# Nanobody mutations against a Terrabacter HPt domain-containing protein

Target, an HPt domain-containing protein from Terrabacter: MASDGVVGPVCPGLTVDELDPSALTRLASELESDDLARSIAQTYLRMLDTRLTRAASALERRDEVDAMDVLLSLRVSSATVGLVRLESAVLCVIDAVRRGEPDLARERGDSMLGLAPAARHALRSQLERAAPAAFA

Starting nanobody, numbered sequentially along the chain: QVQLQESGGGLVQAGGSLRLSCAASAAGLPIKFMGWYRQAPGKERAAAAAALDGIPAFAADSVKGRFTISRDNAKNTVYLQMNSLKPEDTAVYYCAANVFGTSGKLYWGQGTQVTVSS

The two are predicted to dock like this:
């Protein structure tokens, strides 16, 4: 049940790891540009707080269309830059929205917001370690 | 299956402007990335500009301040507004997309020629 019913998107337990350190290297290879992959990650960091706040606000207002728009975008972009713990939290919020459980969705959204400082720190630290050497 | 359709290339005088468009369909897969690459005669193809969810995320140093990328998320369409064009911008411009859940494959449009005369 759960085994024989329709199973919605998986809500995994939150992973211990904040960041998959290979994700940006993979993205750079996929996009054929180190500079482009780096710029995507930097843009993600600039937008993260605003997007998380938009998601939480939409959940408070029970605006499922706005919430799902930003949550689906956060899921894909978090996976792309390797923020695996934040991605898992986003999936759990999506799961609650899709099940029609707005109180659970708001609770999970608050937990997701709480992950932002560690996520920012992990990705920022990786970008600093990957910065080009200052000499030739 | 990802399909990309580019439009908007052409011949323009230096100092002029062009707007490129690229519409993408991804058969139910979320688009991870959309951007514009260009290949000038005798050079390797290189990224020119890209957007993350409609927000400009990259512009090559050679085009900063002159090229503006934008995206209509509802239509999976990206646009490249090219202003103050220079003969050095002459290239084939390719729209490219990457989708979540594929093995790192970039999908490419057919390319559209931009020629900037002096």

All structures and binding outcomes here are predictions from modelling, not measurements.

## The binder's loops and target Glu30 and Leu31

Step 1. With Ala50Val and Gly104Thr, the binder is predicted to bind about as before. In CDR2, Val50 rests against target Leu36, which alanine only grazed, and in CDR3, Thr104 similarly reaches target Glu30. Binder Phe33 loses Leu36, however, so contacts may simply be redistributed. The starting design remains the current lead.

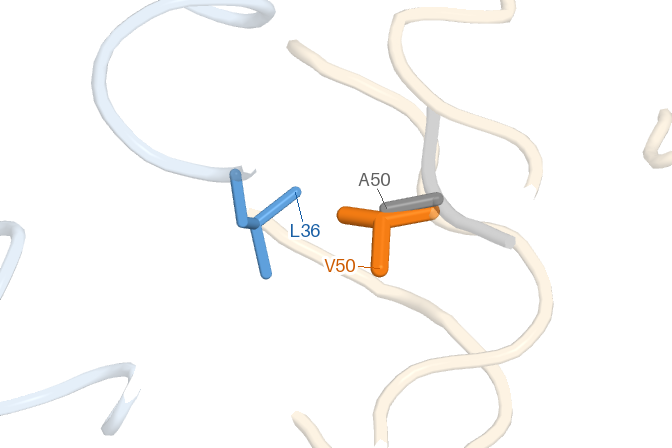
Ala50Val beside target Leu36, with the old side chain gray, the new one orange and target residues blue. These views use one predicted model apiece and draw its polar contacts as dashes; the text goes by what most predictions agree on, which may be fewer bonds.

Step 2. Carrying Ile31Val and Leu106Tyr, the binder is greatly impaired in predicted binding. The shorter Val31 in CDR1 loses a faint contact with target Val76. In CDR3, Tyr106 keeps target Glu30 and Leu31 but trades Glu32 for Leu27. These modest changes do not explain so large a drop. Neither mutation is kept.

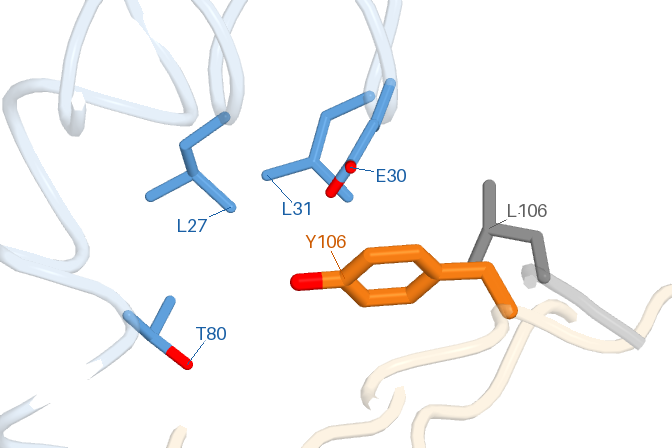
Leu106Tyr near target Leu27, Glu30, Leu31 and Thr80, with the old binder laid onto the new pose.

Step 3. With the current lead as the baseline, Pro30Ile and Phe33Leu raise predicted affinity. Both lie in CDR1. Ile30 touches target Val76 as proline did, while Leu33 keeps target Leu31 and Ile40 and releases Leu36. Binder Ala50, Asn98 and Phe100 gain contact with target Leu36, Leu31 and Val76, respectively, suggesting that the hydrophobic surfaces settle together better. The pair enters the current lead.

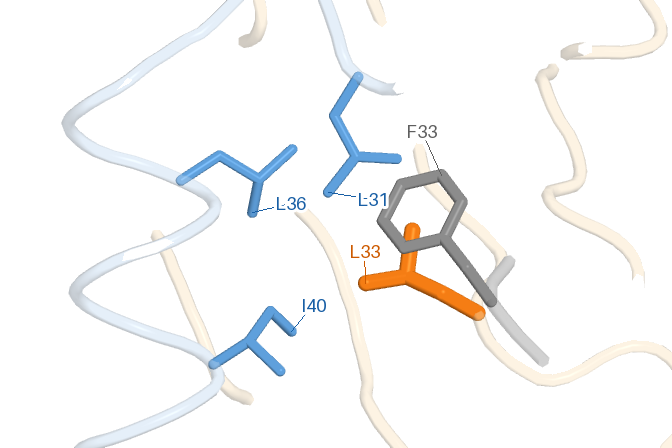
Phe33Leu among target Leu31, Leu36 and Ile40.

Step 4. The Asn98Val and Ser103Gly variant's computed affinity is lower than the current lead's. In CDR3, Asn98 lies against target Leu31, which the valine hardly reaches. Ser103 has no lasting contact and Gly103 only brushes target Glu30. Looser packing or a more flexible loop could be responsible. Both are dropped.

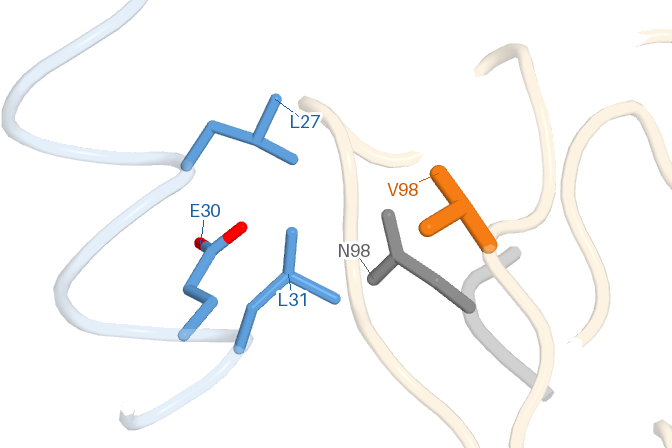
Asn98Val near target Leu27, Glu30 and Leu31.

## CDR2, CDR3 and the target helix around Val76

Step 5. Logged Ala50Met and Phe100Thr. Predicted affinity: worsened. Binder Met50 touches target Leu36 as alanine did. Binder Phe100 covers Arg75, Val76 and Ala79 on a target helix, and the small, polar threonine holds none of them. The salt bridge from binder Asp53 to target Arg51 also disappears. Uncovering that largely nonpolar patch is a plausible cost, and the current lead stands.

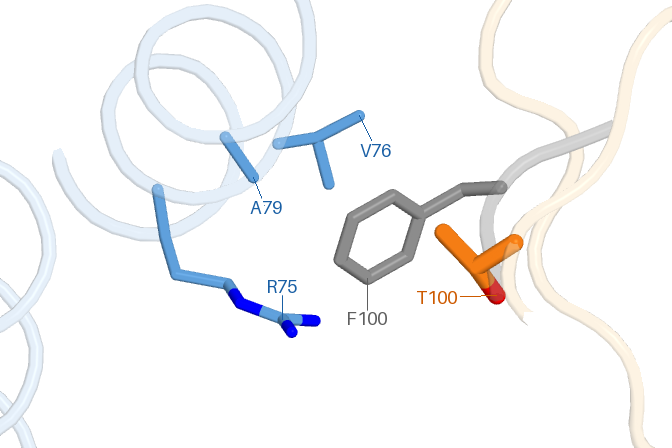
Phe100Thr beside target Arg75, Val76 and Ala79.

Step 6. With Lys32Arg and Ser103Phe, the binder is expected to bind much as the current lead does. In CDR1, Arg32 preserves lysine's salt bridge to target Glu30 and its contact with Thr80, adding a hydrogen bond to Thr80 and a contact with Val76. Binder residue 103 stays clear of the target. Either long, positive side chain appears to serve at 32, and neither mutation is adopted.

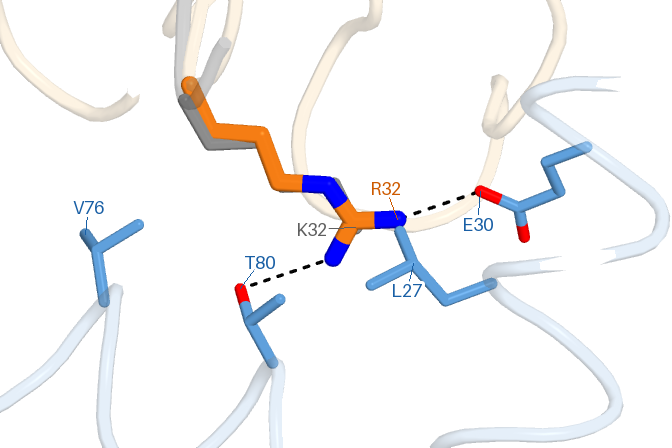
Lys32Arg among target Leu27, Glu30, Val76 and Thr80.

Step 7. Carrying Asp53Ser and Phe100Thr, the binder is impaired in modelled binding. In CDR2, Ser53 gives up the salt bridge to target Arg51, though backbone hydrogen bonds link it to Arg51 and Ser73. Binder Thr100 again leaves target Arg75, Val76 and Ala79. Its recurrence casts suspicion on the threonine, without isolating it. The pair is discarded.

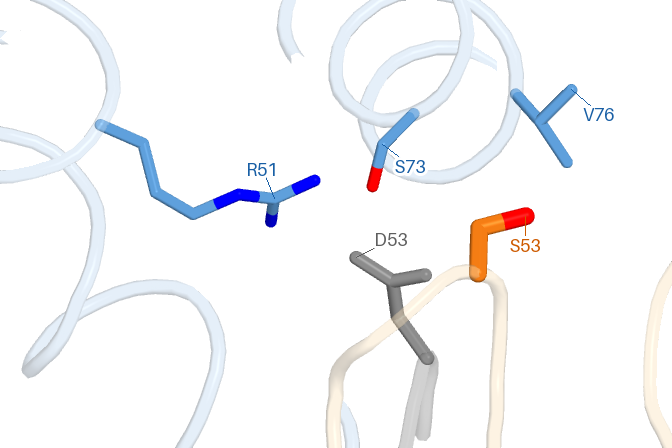
Asp53Ser near target Arg51, Ser73 and Val76.

Step 8. Against the current lead, Leu52Gln and Phe100Gly sharply lower predicted affinity. Leu52 in CDR2 nestles against target Ile40 and Tyr44, whereas polar glutamine only skims Ile40 and Thr80. Binder Gly100 has no side chain to cover the Val76 patch of the target. Stripping both hydrophobic anchors at once probably accounts for the size of the loss. Neither is retained.

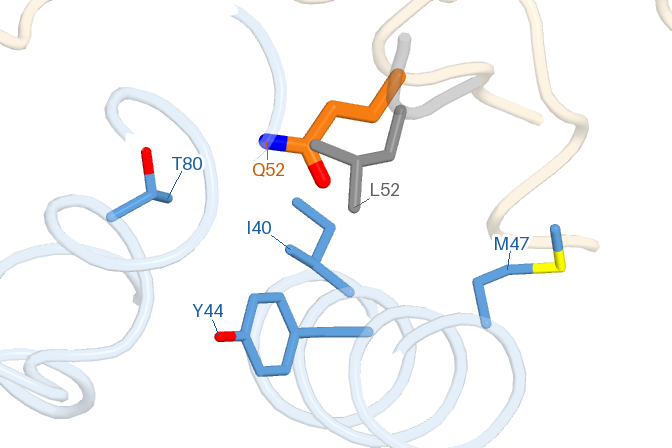
Leu52Gln among target Ile40, Tyr44, Met47 and Thr80.

Step 9. The Asp53Asn and Leu106Lys variant's predicted affinity is higher than the current lead's. Binder Asn53 loses the salt bridge to target Arg51 and only lightly meets Ser73, Val76 and Ser77. Where leucine lay against target Glu30 and Leu31, binder Lys106 hydrogen-bonds to the Glu30 backbone and forms a salt bridge with Glu32, in a target loop. The pose shifts, bringing framework Tyr37 against target Leu31 and Glu32. Positive charge plausibly suits this acidic stretch, though the mutations cannot be separated. Both join the current lead.

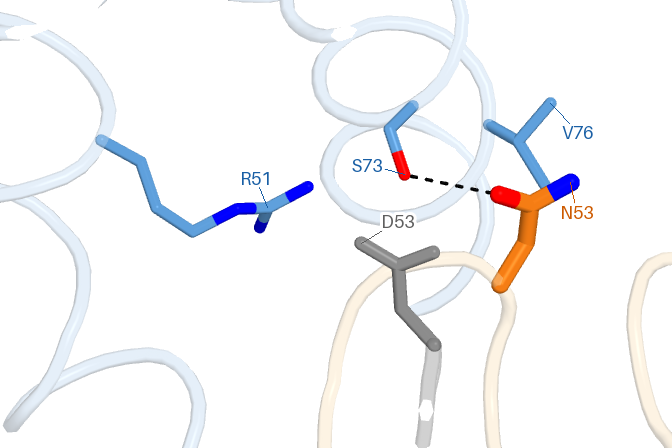
Asp53Asn near target Arg51, Ser73 and Val76.

Step 10. Logged Phe100Leu and Ser103Gly. Computed affinity: worsened. Binder Leu100 only grazes target Arg75 and Val76 and misses Ala79, while Gly103, like serine, has no stable contact. Framework Tyr37 and Arg45 both lose target Glu32. Ser103Gly also featured in step 4, so a looser CDR3 is as much a suspect as the leucine. Both are set aside.

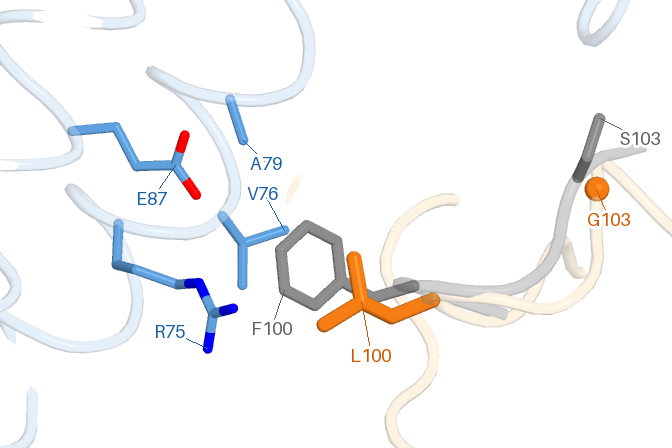
Phe100Leu and Ser103Gly, with target Arg75, Val76, Ala79 and Glu87.

Step 11. With Ala50Trp and Leu52Ser, the binder is predicted to bind far less tightly. Binder Trp50 presses against target Leu31, which alanine just reached. Binder Leu52, which in the shifted pose contacts target Ile40, Ser77 and Thr80, becomes a serine that scarcely reaches Thr80. Framework contacts with target Leu31 and Glu32 vanish. A gap at 52 and crowding at 50 may both contribute. The current lead is unchanged.

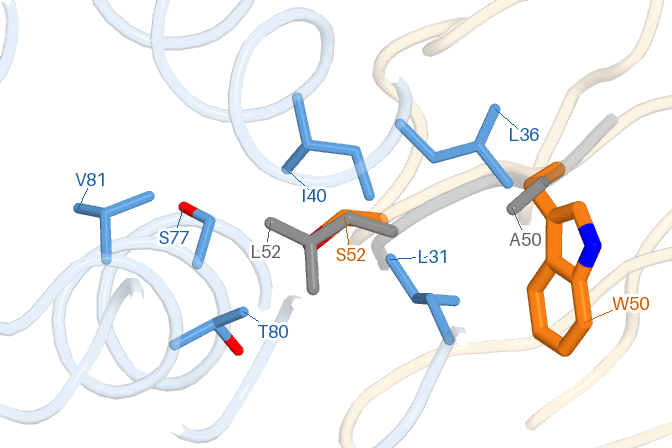
Leu52Ser and Ala50Trp among target Leu31, Leu36, Ile40, Ser77, Thr80 and Val81.

## Around target Ser39 to Thr43, and back to Glu30

Step 12. Carrying Pro56Gly and Asn98Val, the binder is improved in predicted binding. Gly56 gives up proline's contact with target Met47, but its CDR2 neighbors gain: the Gly54 backbone hydrogen-bonds to target Arg51, and Ile55 meets target Ile40. Added flexibility may let the loop settle. Binder Val98 lies against target Glu30, which asparagine only brushed. Given step 4, the valine's value may depend on the pose or its partner mutation. Both enter the current lead.

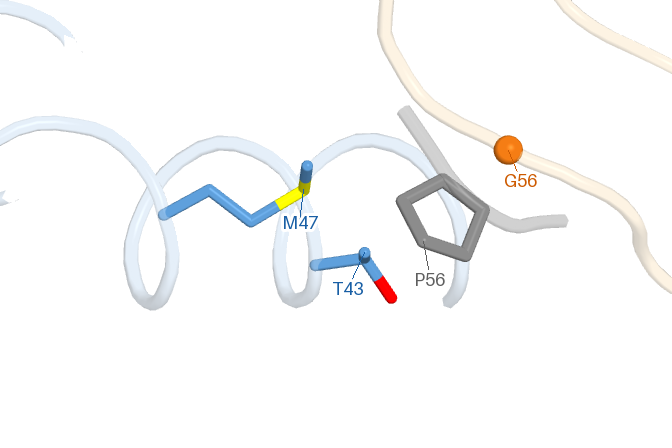
Pro56Gly near target Thr43 and Met47.

Step 13. With the current lead as the baseline, Lys32His and Phe58Tyr greatly lower modelled affinity. Binder His32 hydrogen-bonds to target Glu30 and Thr80 but loses the salt bridge. In CDR2, Tyr58 retains phenylalanine's contacts with target Ser39, Ile40 and Thr43 and adds a hydrogen bond to Thr43. Since histidine is shorter and mostly uncharged, the missing charge pair is the likelier cause. Neither is kept.

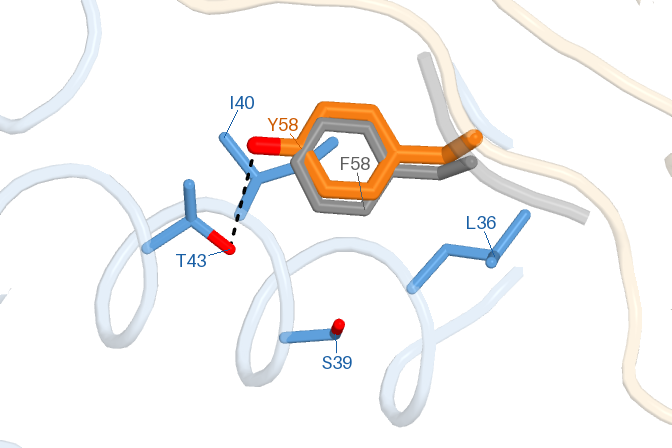
Phe58Tyr beside target Leu36, Ser39, Ile40 and Thr43.

Step 14. The Asn53Thr and Phe58Trp variant's expected affinity is lower than the current lead's. Binder Thr53 touches target Val76 as asparagine does, and Trp58 covers the same target Ser39, Ile40 and Thr43 as phenylalanine. Binder Lys32 slips off target Thr80, but otherwise the contacts offer little explanation. The pair is dropped.

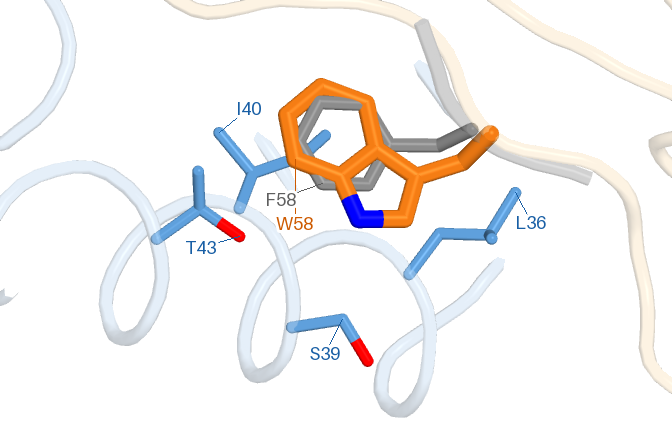
Phe58Trp beside target Leu36, Ser39, Ile40 and Thr43.

Step 15. Logged Leu33Phe and Phe100Leu. Predicted affinity: roughly maintained. Binder Phe33 extends from target Leu31 to Leu27 and Glu30. Unlike in step 10, binder Leu100 sits firmly against target Arg75, Val76 and Ala79. Leucine can evidently cover this patch in some settings, although a gain at one position could mask a loss at the other. The current lead stays.

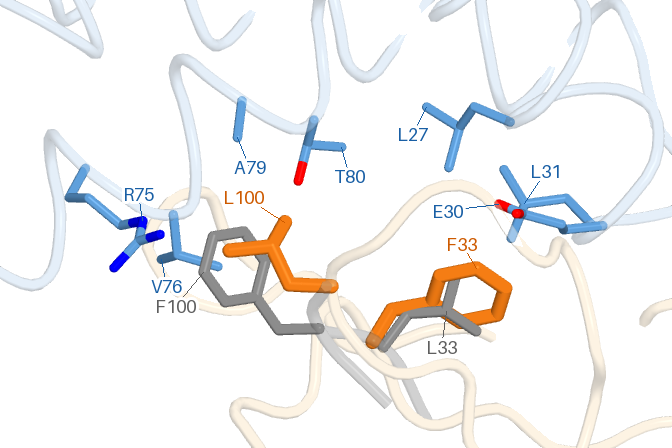
Phe100Leu and Leu33Phe, with target Leu27, Glu30, Leu31, Arg75, Val76, Ala79 and Thr80.

Step 16. With Phe58Asn and Val98Lys, the binder is predicted to bind less tightly. Binder Asn58 hydrogen-bonds to target Ser39 and Thr43 and still touches Ile40, while Lys98 adds a salt bridge to target Glu30. Binder Ile55 loses target Ile40, and Lys32 loses Thr80. The new polar bonds, which must compete with water, may not repay the lost nonpolar surface. Neither mutation is carried forward.

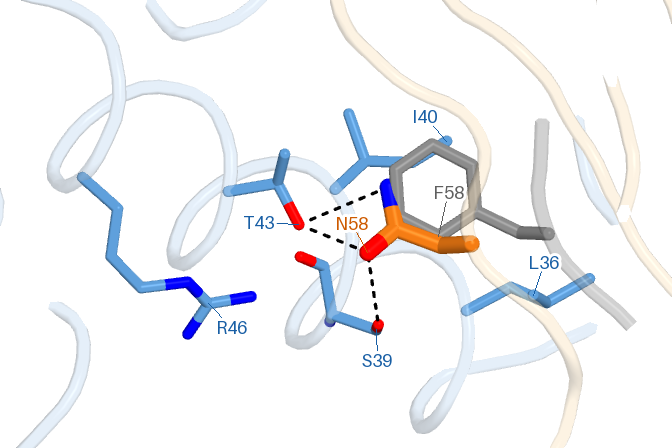
Phe58Asn near target Leu36, Ser39, Ile40, Thr43 and Arg46.

Step 17. Carrying Lys32Gly and Leu33Ala, the binder is severely impaired in predicted binding. The mutations remove the CDR1 side chains that pair with target Glu30 and lie against Thr80 and Leu31. The model cannot place this variant reliably, so its contacts are unknown, but these adjacent residues may together anchor the pose. Both mutations are discarded.

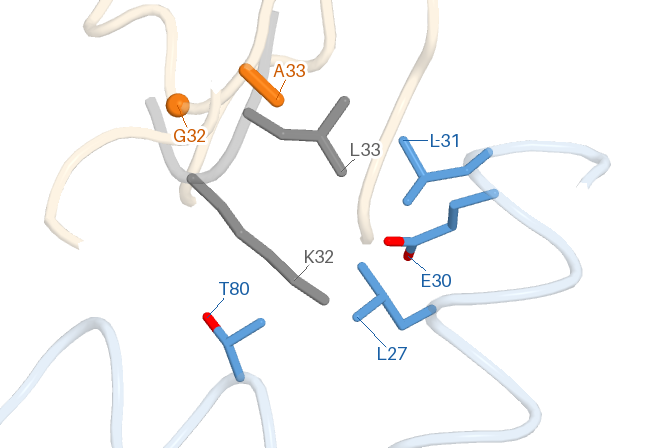
Lys32Gly and Leu33Ala, with target Leu27, Glu30, Leu31 and Thr80.

Step 18. Relative to the current lead, Ala59Leu and Gly104Lys keep computed affinity near baseline. Binder residue 59 only skims target Leu36 with either side chain. Binder Lys104 makes no lasting contact, even with target Glu30, which glycine brushed. Both positions appear peripheral, and neither mutation is adopted.

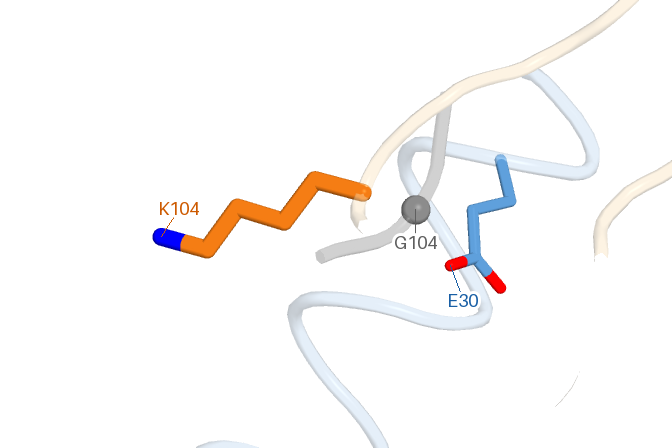
Gly104Lys near target Glu30.

## The interface as a whole

The best design is the lead from step 12, carrying Pro30Ile, Phe33Leu, Asp53Asn, Pro56Gly, Asn98Val and Leu106Lys. Its predicted binding is far better than the starting design's, and its interface is modelled with confidence.

Final nanobody: QVQLQESGGGLVQAGGSLRLSCAASAAGLIIKLMGWYRQAPGKERAAAAAALNGIGAFAADSVKGRFTISRDNAKNTVYLQMNSLKPEDTAVYYCAAVVFGTSGKKYWGQGTQVTVSS

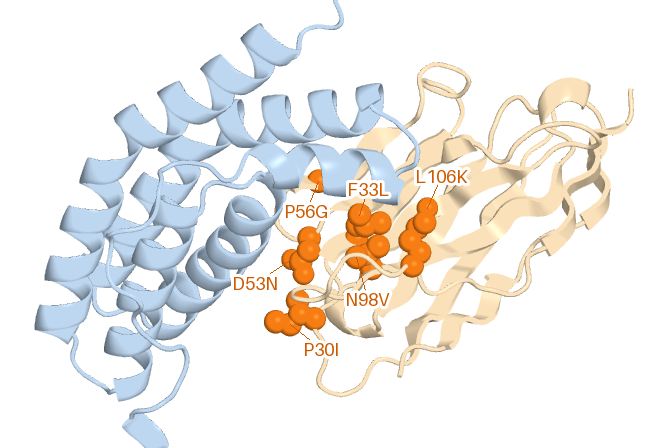
The whole final complex, with the target pale blue, the binder pale orange and side chains that differ from the start as orange spheres.

Because mutations came in pairs, preferences at single positions are inferences. The predictions favor positive charges that reach the target's acidic stretch: lysine or arginine at binder position 32 for Glu30, and Lys106 with framework Arg45 for Glu32. Extra lysines at 98 or 104 show no benefit, and the original salt bridge to target Arg51 appears dispensable.

They also favor hydrophobic cover on the target's helices. Binder position 33 suits leucine or phenylalanine against Leu31, supported by framework Tyr37. Binder Leu52, Ile55 and Phe58 gather around target Ile40, with glycine at 56 possibly helping that loop fit. Binder position 100 needs a large nonpolar side chain over target Val76 and Ala79, most consistently phenylalanine.

The predictions argue against removing the charge at binder position 32, placing small or polar residues at 52 or 100, and replacing Phe58. Glycine at 103, tryptophan at 50 and tyrosine at 106 are also suspect, and added hydrogen bonds alone are no sign of a better design.